Engineer: The target is a Bacteroidota protein-tyrosine-phosphatase: MKILMVCLGNICRSPLAEGILKSKISDNHVVESAGTIDMHEGNQPDKRSIEVAKKHGIDISSQKSKHIQSSDLDNYDLVFCMDKNNLKDVKSLATNEKQIQKISLVLDNSEVPDPYWGKADDFEDVFQLLDKACDEIVKNLKQ

The starting design is an 89-residue minibinder: RLKLTKEERKEAKKEIREIIKEIKEGKLETKEEMKKAFGKIKKYLESDEQAREIKKIMKEELGIDGDGLDAQEVLNSFVHFYYTEIRRQ

Co-folded model of the target and the binder:
């Protein structure tokens, strides 16, 4: 399976989601992340995301932000969005129902809040939400 | 650069304030306009003096506290503010 994690800038939430899922999933799967905007392209993750991941034994510091492309909807098997705005933006790139069916929220019926204006506790909360979400992804992939 | 005159410093401050006001007022409609504006902010952030001025105006105009942020973090704050508080998309 080839899986894409998506947030706004690919610096706070989706880099964490990529790192967490990579730490739980077998090596025959590919996990990457991208942003719905290109303004951070080439940048490291936010240092607060790097720190919270490191606290939990996960190194995301070598990731570089990238902008989601229309071709990604064909190249990836699953696309997980952090919030409803991300979902709307990614779905707007889709041109057919097969592509639409790949795209969902990473949490069932809720959103991963944007921690950008928050503190370390907010980044920990985001980490915990994504850790649970990635457990469910791993469980579903084993079926 | 390092040896900016009083007049050149005054002009840089004016341009910085104009760019931040455009961000605040949502006047960056195209991708090219956004890249140009944020690119100018990024360039000014290379100077410690101009970075201090940017943080001051950012606080005054946008209410964003830039204390303790490095240049990339300041730039990220402008981008994030624009896409989450102004664009609301």
């Amino acid at each position: 399976m080839k899986i894409l994690m998506v947030c706004l800038g690919n610096i706070c939430r989706s880099p964490l989601a990529e790192g967490i899922l990579k730490s739980k999933i077998s090596d025959n799967h590919v996990v990457e992340s991208a942003g719905t905007i290109d303004m951070h392209e080439g940048n490291q993750p936010d240092k607060r995301s790097i720190e919270v991941a490191k606290k939990h034994g996960i190194d995301i510091s070598s990731q570089k932000s990238k902008h989601i492309q229309s071709s990604d909807l064909d190249n990836y098997d699953l696309v997980f969005c952090m919030d409803k705005n991300n979902l709307k933006d990614v779905k707007s790139l889709a041109t057919n129902e097969k592509q639409i069916q790949k795209i969902s929220l990473v949490l069932d019926n809720s959103e991963v809040p944007d921690p950008y204006w928050g503190k370390a506790d907010d980044f920990e909360d985001v980490f915990q939400l994504l850790d649970k979400a990635c457990d469910e992804i791993v469980k579903n992939l084993k079926q | 650069r390092l040896k900016l005159t009083k007049e050149e410093r005054k002009e840089a401050k004016k341009e910085i304030r104009e760019i931040i006001k455009e961000i605040k007022e949502g006047k960056l409609e195209t991708k090219e306009e956004m890249k140009k504006a944020f690119g100018k902010i990024k360039k000014y952030l290379e100077s410690d003096e101009q970075a201090r001025e940017i943080k001051k105006i950012m606080k005054e105009e946008l209410g964003i506290d830039g204390d303790g942020l490095d240049a990339q973090e300041v730039l990220n704050s402008f981008v994030h503010f624009y896409y989450t508080e102004i664009r609301r998309q």

Where do they meet?

Analyst: Mainly along binder helix 4, which lies against target loops bearing Leu8, Ile37, Met39, His40, Tyr116 and Trp117. All structures and outcomes here are computed, with no experiment behind them.

Engineer: The first step mutates the binder with p.Gln72Asn, p.His80Asn and p.Glu85Leu. What happens?

Analyst: His80 hydrogen-bonds to target Asp114 and rests against Tyr116 and Trp117; binder Gln72 and Glu85 graze target Asn43 and Trp117, respectively. The variant greatly underperforms in silico. It has no reliable pose, and no single mutation can be blamed.

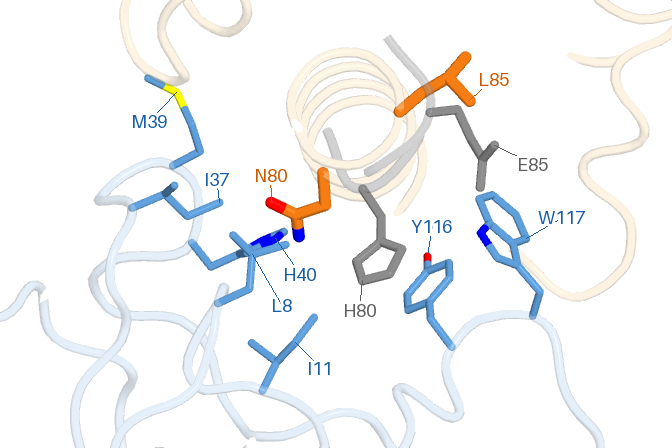
Mutations p.His80Asn and p.Glu85Leu are overlaid on the earlier pose near target Tyr116 and Trp117, with old side chains gray, new ones orange and target residues blue. Each close-up shows one of several predicted models, with close polar atoms joined by dashes; the discussion ignores those that don't recur across predictions.

Engineer: What about p.Tyr83Ile?

Analyst: Tyr83, on helix 4, nestles against target Leu8, Ile37 and Met39. Isoleucine is predicted to weaken binding sharply. Placement becomes uncertain, perhaps because isoleucine cannot span this hydrophobic patch.

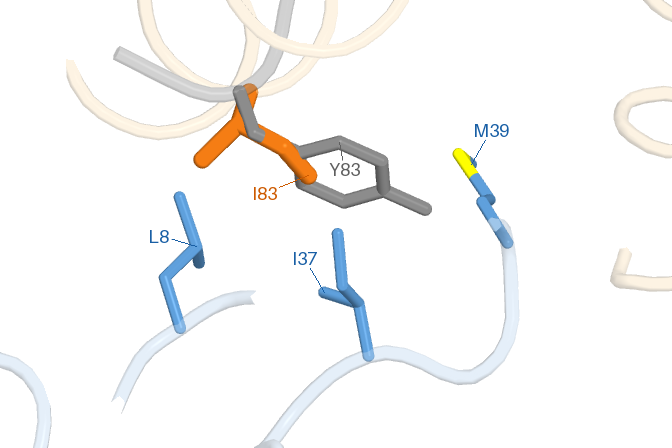
Mutation p.Tyr83Ile appears beside target Leu8, Ile37 and Met39.

Engineer: And p.Lys31Arg, p.Ser77Glu and p.Tyr83Phe together?

Analyst: Lys31 salt-bridges target Asp38, Ser77 hydrogen-bonds to target Tyr116 and touches Trp117, and Tyr83 covers the patch. The combination is expected to hurt considerably. No dependable pose emerges, and phenylalanine's own effect stays unknown.

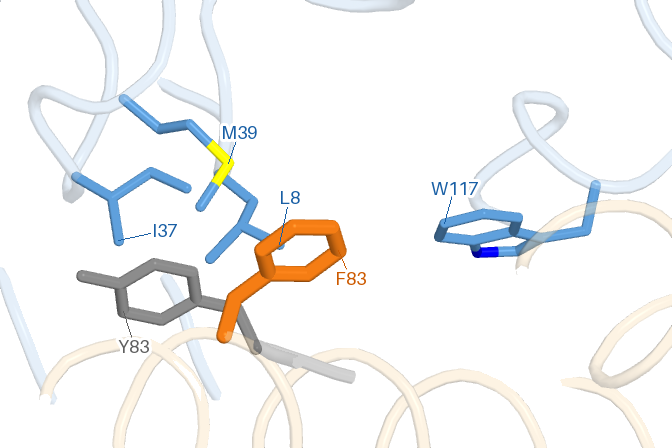
Target Leu8, Ile37, Met39 and Trp117 frame p.Tyr83Phe.

Engineer: How does p.Val79Pro fare?

Analyst: Val79 leans on target Met39 and His40. Proline underperforms in silico. Docking is unresolved, plausibly because proline, lacking a backbone amide hydrogen, disturbs helix 4.

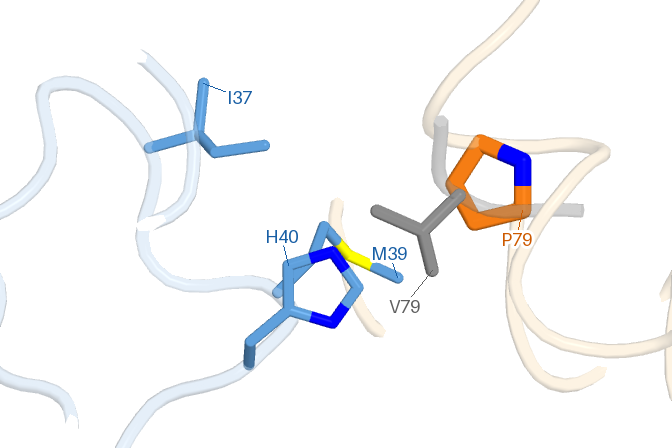
Mutation p.Val79Pro appears with target Ile37, Met39 and His40.

Engineer: What does p.His80Phe do?

Analyst: It replaces the ring bonded to target Asp114, and is predicted to diminish binding. No trustworthy pose results. Phenylalanine is aromatic but lacks histidine's hydrogen-bonding atoms, so a polar group may matter here.

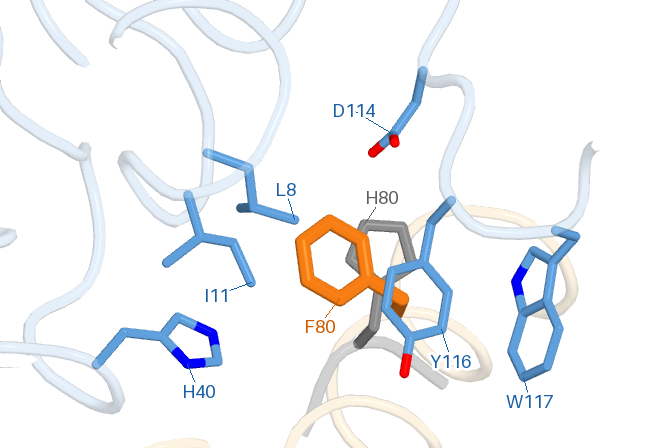
Target Asp114, Tyr116 and Trp117 surround p.His80Phe.

Engineer: What about p.Lys35Leu, p.Ser77Glu and p.Tyr83Met?

Analyst: Lys35, on helix 2, pairs with target Asp38 and touches Met39; the others hold target Tyr116 and the hydrophobic patch. This set underperforms badly in silico, leaving no credible pose to interpret.

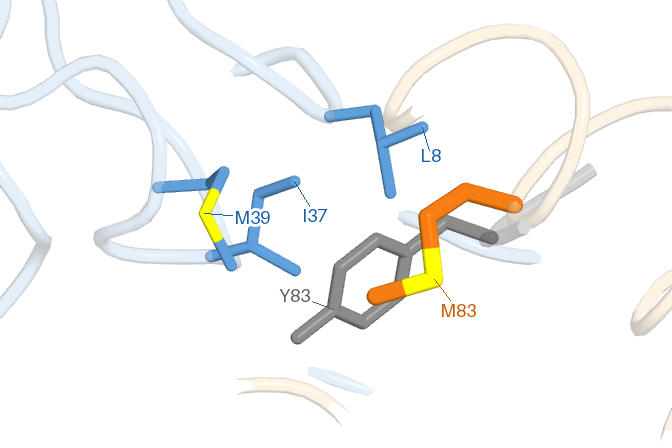
The p.Tyr83Met component appears near target Leu8, Ile37 and Met39.

Engineer: And p.Tyr83Met alone?

Analyst: Only the ring covering the patch changes. That is predicted to weaken binding greatly. The pose is unsettled, suggesting that a flexible hydrophobic chain cannot replace a broad, flat surface.

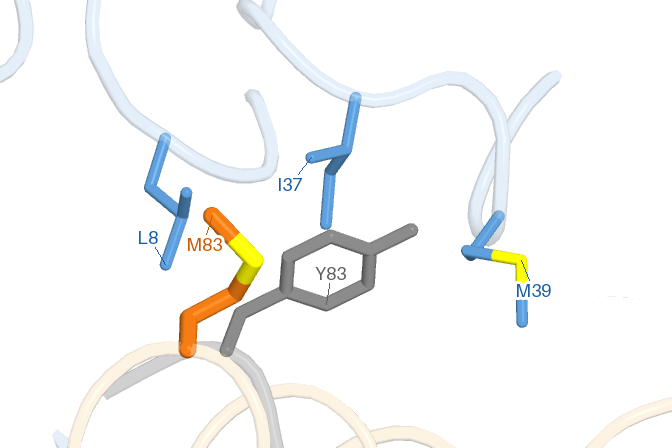
Mutation p.Tyr83Met is drawn with target Leu8, Ile37 and Met39.

Engineer: How about p.Gln72Ser?

Analyst: Gln72, on helix 4, only brushes target Asn43. Serine is expected to hurt. The binder cannot be placed reliably, which so faint a contact hardly explains.

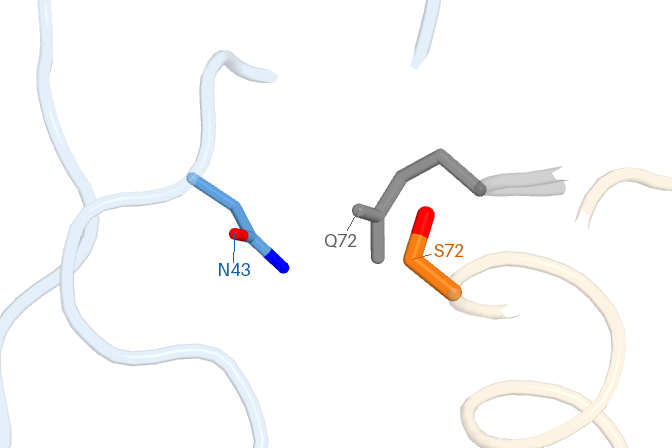
Mutation p.Gln72Ser is shown near target Asn43.

Engineer: What follows from p.Tyr83Gln?

Analyst: An amide replaces the ring against target Leu8, Ile37 and Met39. Predicted binding diminishes steeply. No clear pose remains; polar glutamine probably suits these greasy neighbors poorly.

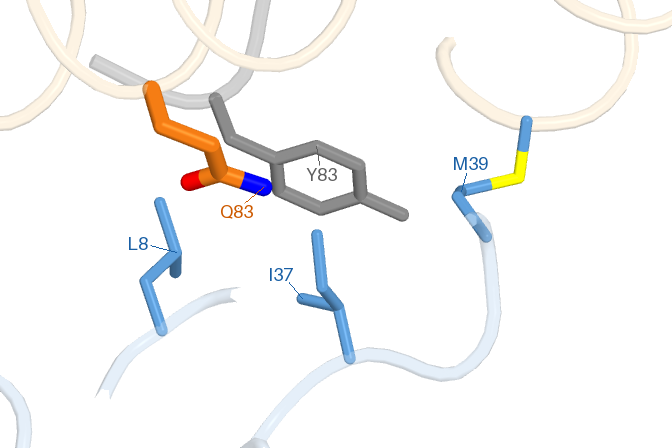
Target Leu8, Ile37 and Met39 border p.Tyr83Gln.

Engineer: And p.Glu73Met, p.Ser77Ala and p.Phe81Arg?

Analyst: Glu73 salt-bridges target Lys47 and, like Ser77, hydrogen-bonds to target Tyr116, while Phe81 lies against target Trp117. The trio is expected to hurt severely. Placement is doubtful, and either polar or aromatic losses could be responsible.

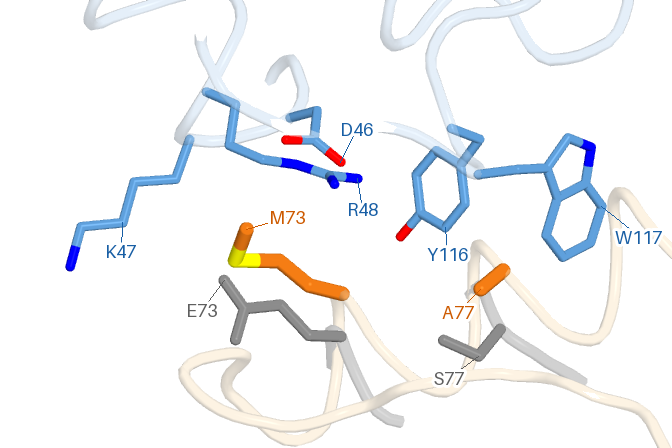
Mutations p.Glu73Met and p.Ser77Ala appear near target Lys47, Tyr116 and Trp117.

Engineer: The starting design is still the current lead. What about p.Lys35Arg, p.Ser77Asp and p.Arg88Tyr?

Analyst: Lys35 engages target Asp38 and Met39, Ser77 meets target Tyr116 and Trp117, and Arg88 has no lasting partner. The variant outperforms in silico and becomes the current lead.

Arg35 now rests on target Trp117, and Asp77 keeps the hydrogen bonds to target Tyr116. Tyr88 reaches target Leu8 and Asn85 and hydrogen-bonds to Asp89. Elsewhere, binder Arg52 pairs with target Asp38, binder Lys31 nears the target's like-charged Arg48, and binder Phe38 and Ile64 lose their contacts. The extended reach of helix 4 may contribute, but no mutation is isolated.

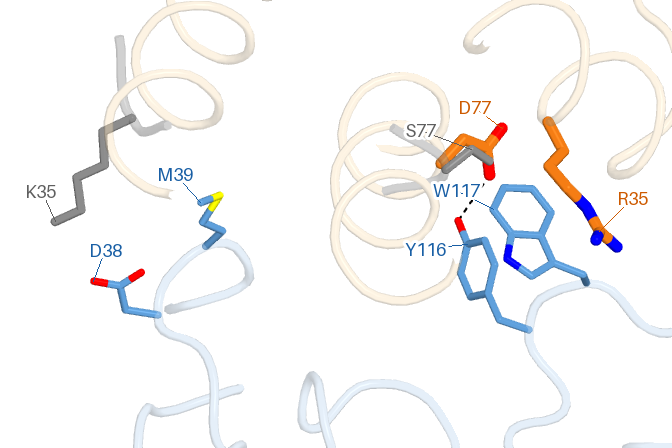
Mutations p.Ser77Asp and p.Lys35Arg appear with target Asp38, Met39, Tyr116 and Trp117.

Engineer: How does p.His80Tyr fare on that background?

Analyst: His80 now sits among target Ile11, His40, Tyr116 and Trp117, hydrogen-bonding to His40. Tyrosine is predicted to strengthen binding and carries forward. It keeps those neighbors, adds target Leu8 and hydrogen-bonds to the backbone of target Gly9. A ring with a polar group seems preferred, which fits the asparagine and phenylalanine variants too.

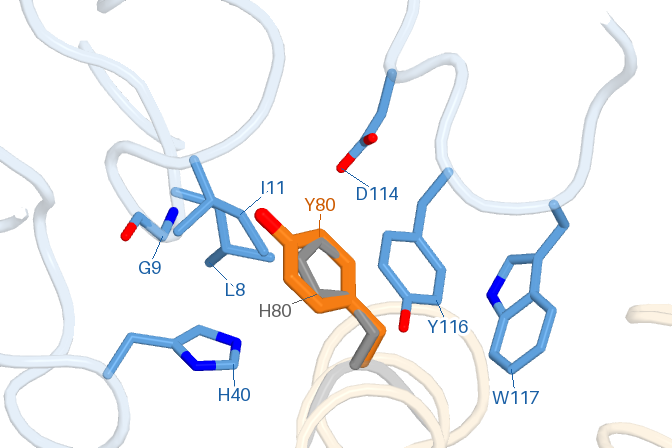
Target Leu8, Gly9, Ile11, His40, Tyr116 and Trp117 surround p.His80Tyr.

Engineer: What does p.Gln50Met do?

Analyst: Gln50, on helix 3, has no persistent target contact. Predicted binding is essentially unchanged, so the current lead stays. Methionine finds no partner either, and packing gained and lost elsewhere may cancel out.

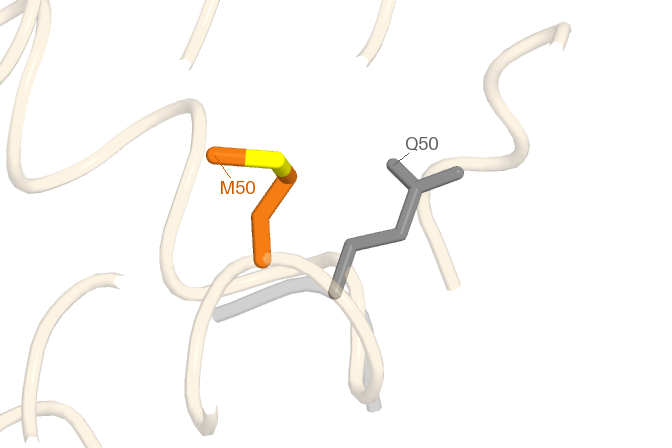
Mutation p.Gln50Met is shown with the old binder overlaid on the new pose and no target residue nearby.

Engineer: And p.Arg35Trp, p.Asn76Phe and p.Asp77Met?

Analyst: Arg35 touches target Trp117, Asn76 hydrogen-bonds to target His40 and Asn43, and Asp77 to target Tyr116. Together these mutations are predicted to diminish binding drastically. No convincing pose appears, possibly because bulky groups displace a hydrogen-bond network.

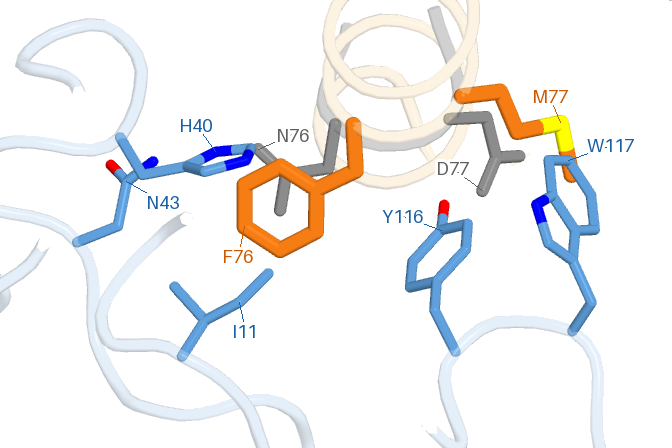
Mutations p.Asn76Phe and p.Asp77Met appear near target His40, Asn43 and Tyr116.

Engineer: What about p.Met58Val?

Analyst: Met58, on helix 3, makes no sustained contact with the target. Valine is predicted to boost binding and joins the current lead. It has no steady partner either, so contacts do not explain the gain.

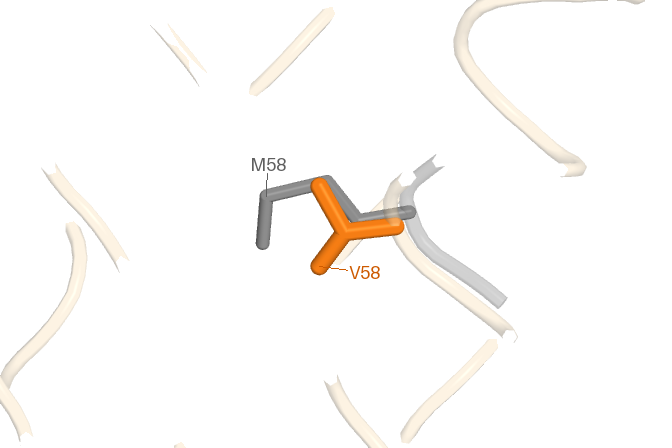
Mutation p.Met58Val is shown with no target residue close enough to draw.

Engineer: How about p.Asp77Leu?

Analyst: Asp77 holds target Tyr116 through backbone and side-chain hydrogen bonds. Leucine is expected to hurt substantially. It keeps the backbone bond and presses against target Tyr116 and Trp117, but the side-chain bond disappears and binder Tyr80 loses touch with Trp117. Extra packing apparently cannot replace that polar link.

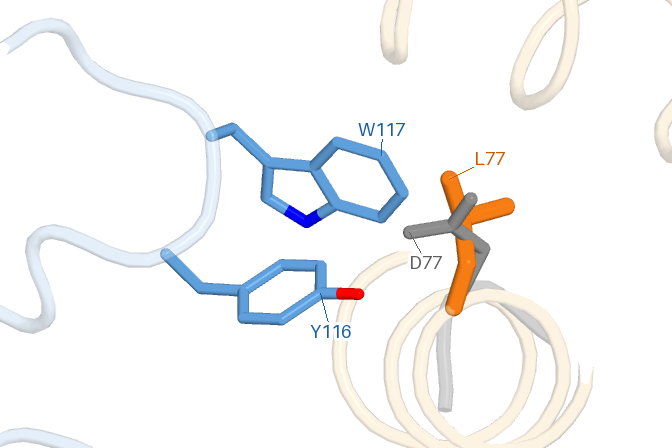
Target Tyr116 and Trp117 flank p.Asp77Leu.

Engineer: What comes of p.Arg52His, p.Phe81Leu and p.Tyr88Asp?

Analyst: Arg52 salt-bridges target Asp38 and touches Met39, Phe81 meets target Trp117, and Tyr88 engages target Asn85 and Asp89. This step underperforms heavily in silico. His52 trades the salt bridge for a hydrogen bond, Leu81 retains its contact, and Asp88 merely skims target Asn85. Binder Tyr80 also loses its bond to target Gly9. Repulsion between Asp88 and target Asp89 might contribute, though the effects are inseparable.

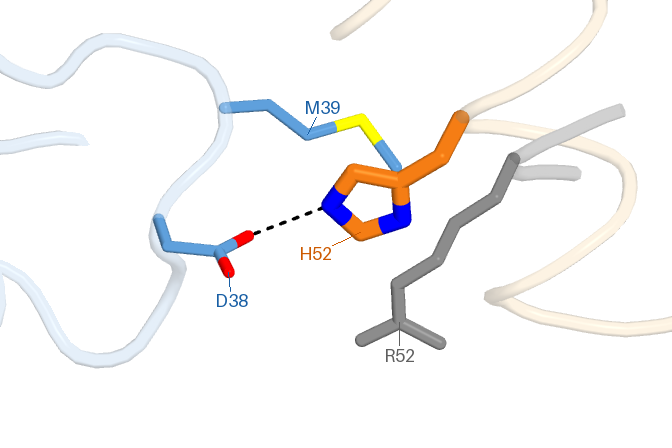
Mutation p.Arg52His appears beside target Asp38 and Met39.

Engineer: And p.Arg52Lys, p.Glu73Gly and p.Tyr83Leu?

Analyst: Arg52 pairs with target Asp38, Glu73 now just grazes target Tyr116, and Tyr83 covers the hydrophobic patch. Modelled binding weakens greatly, with no reliable pose. Losing the ring is a plausible cause, although glycine may also loosen the helix.

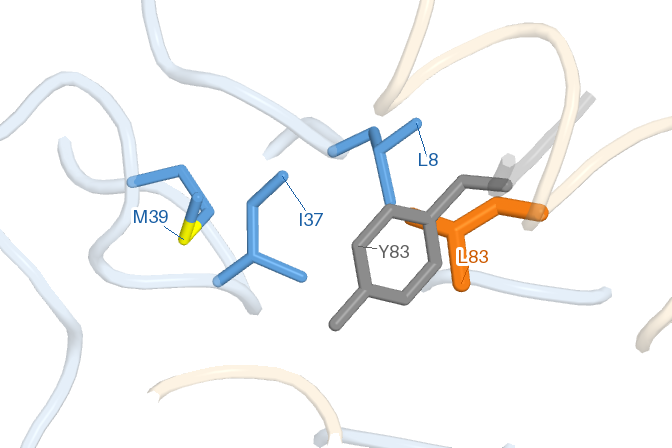
Target Leu8, Ile37 and Met39 frame p.Tyr83Leu.

Engineer: What does p.Tyr83Trp do?

Analyst: Tyr83 still contacts target Leu8, Ile37 and Met39. Tryptophan performs about equally in silico, so tyrosine stays. Trp83 keeps target Leu8 and Ile37 but not Met39. Binder Tyr88 gains target Leu8, while binder Lys55 loses a hydrogen bond to the target's Met39 backbone. A large aromatic face seems to be the shared asset.

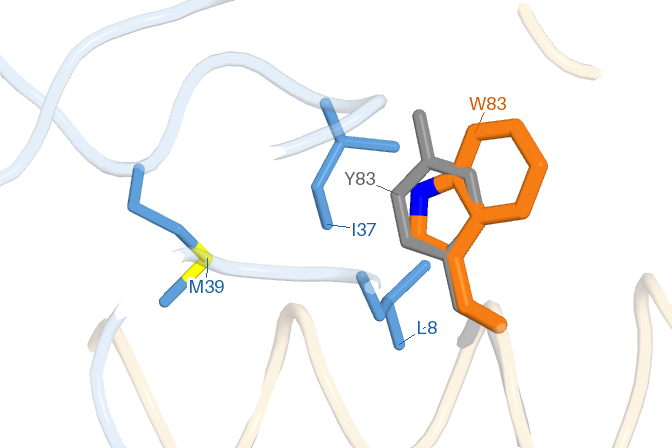
Mutation p.Tyr83Trp appears with target Leu8, Ile37 and Met39.

Engineer: Which design is best overall?

Analyst: The one carrying p.Lys35Arg, p.Met58Val, p.Ser77Asp, p.His80Tyr and p.Arg88Tyr, which has a confidently modelled interface and far outperforms the start in silico: RLKLTKEERKEAKKEIREIIKEIKEGKLETKEEMRKAFGKIKKYLESDEQAREIKKIVKEELGIDGDGLDAQEVLNDFVYFYYTEIRYQ

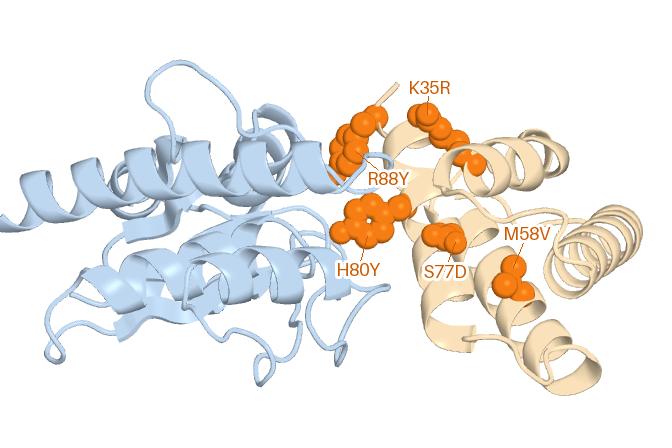
The final complex shows the target in pale blue and the binder in pale orange, with side chains changed from the start as orange spheres.

Engineer: So what does this target want from a binder?

Analyst: The predictions favor an interface carried by helix 4. Binder position 80 suits tyrosine, whose ring packs among the target's loops while bonding to the Gly9 backbone. Position 83 wants tyrosine or tryptophan over target Leu8 and Ile37. Position 77 prefers a short hydrogen-bonding side chain, aspartate or serine, facing target Tyr116.

Support comes from binder Val79 on target Met39 and binder Gln72 near target Asn43. Valine at 58 is favored without direct contact. Binder Arg52, Asn76, Phe81 and Tyr88 engage target Asp38, His40, Trp117 and Asp89, respectively, though their evidence comes only from combined mutations.

The predictions argue against nonaromatic residues at binder position 83, phenylalanine at 80, leucine at 77, serine at 72 and proline at 79.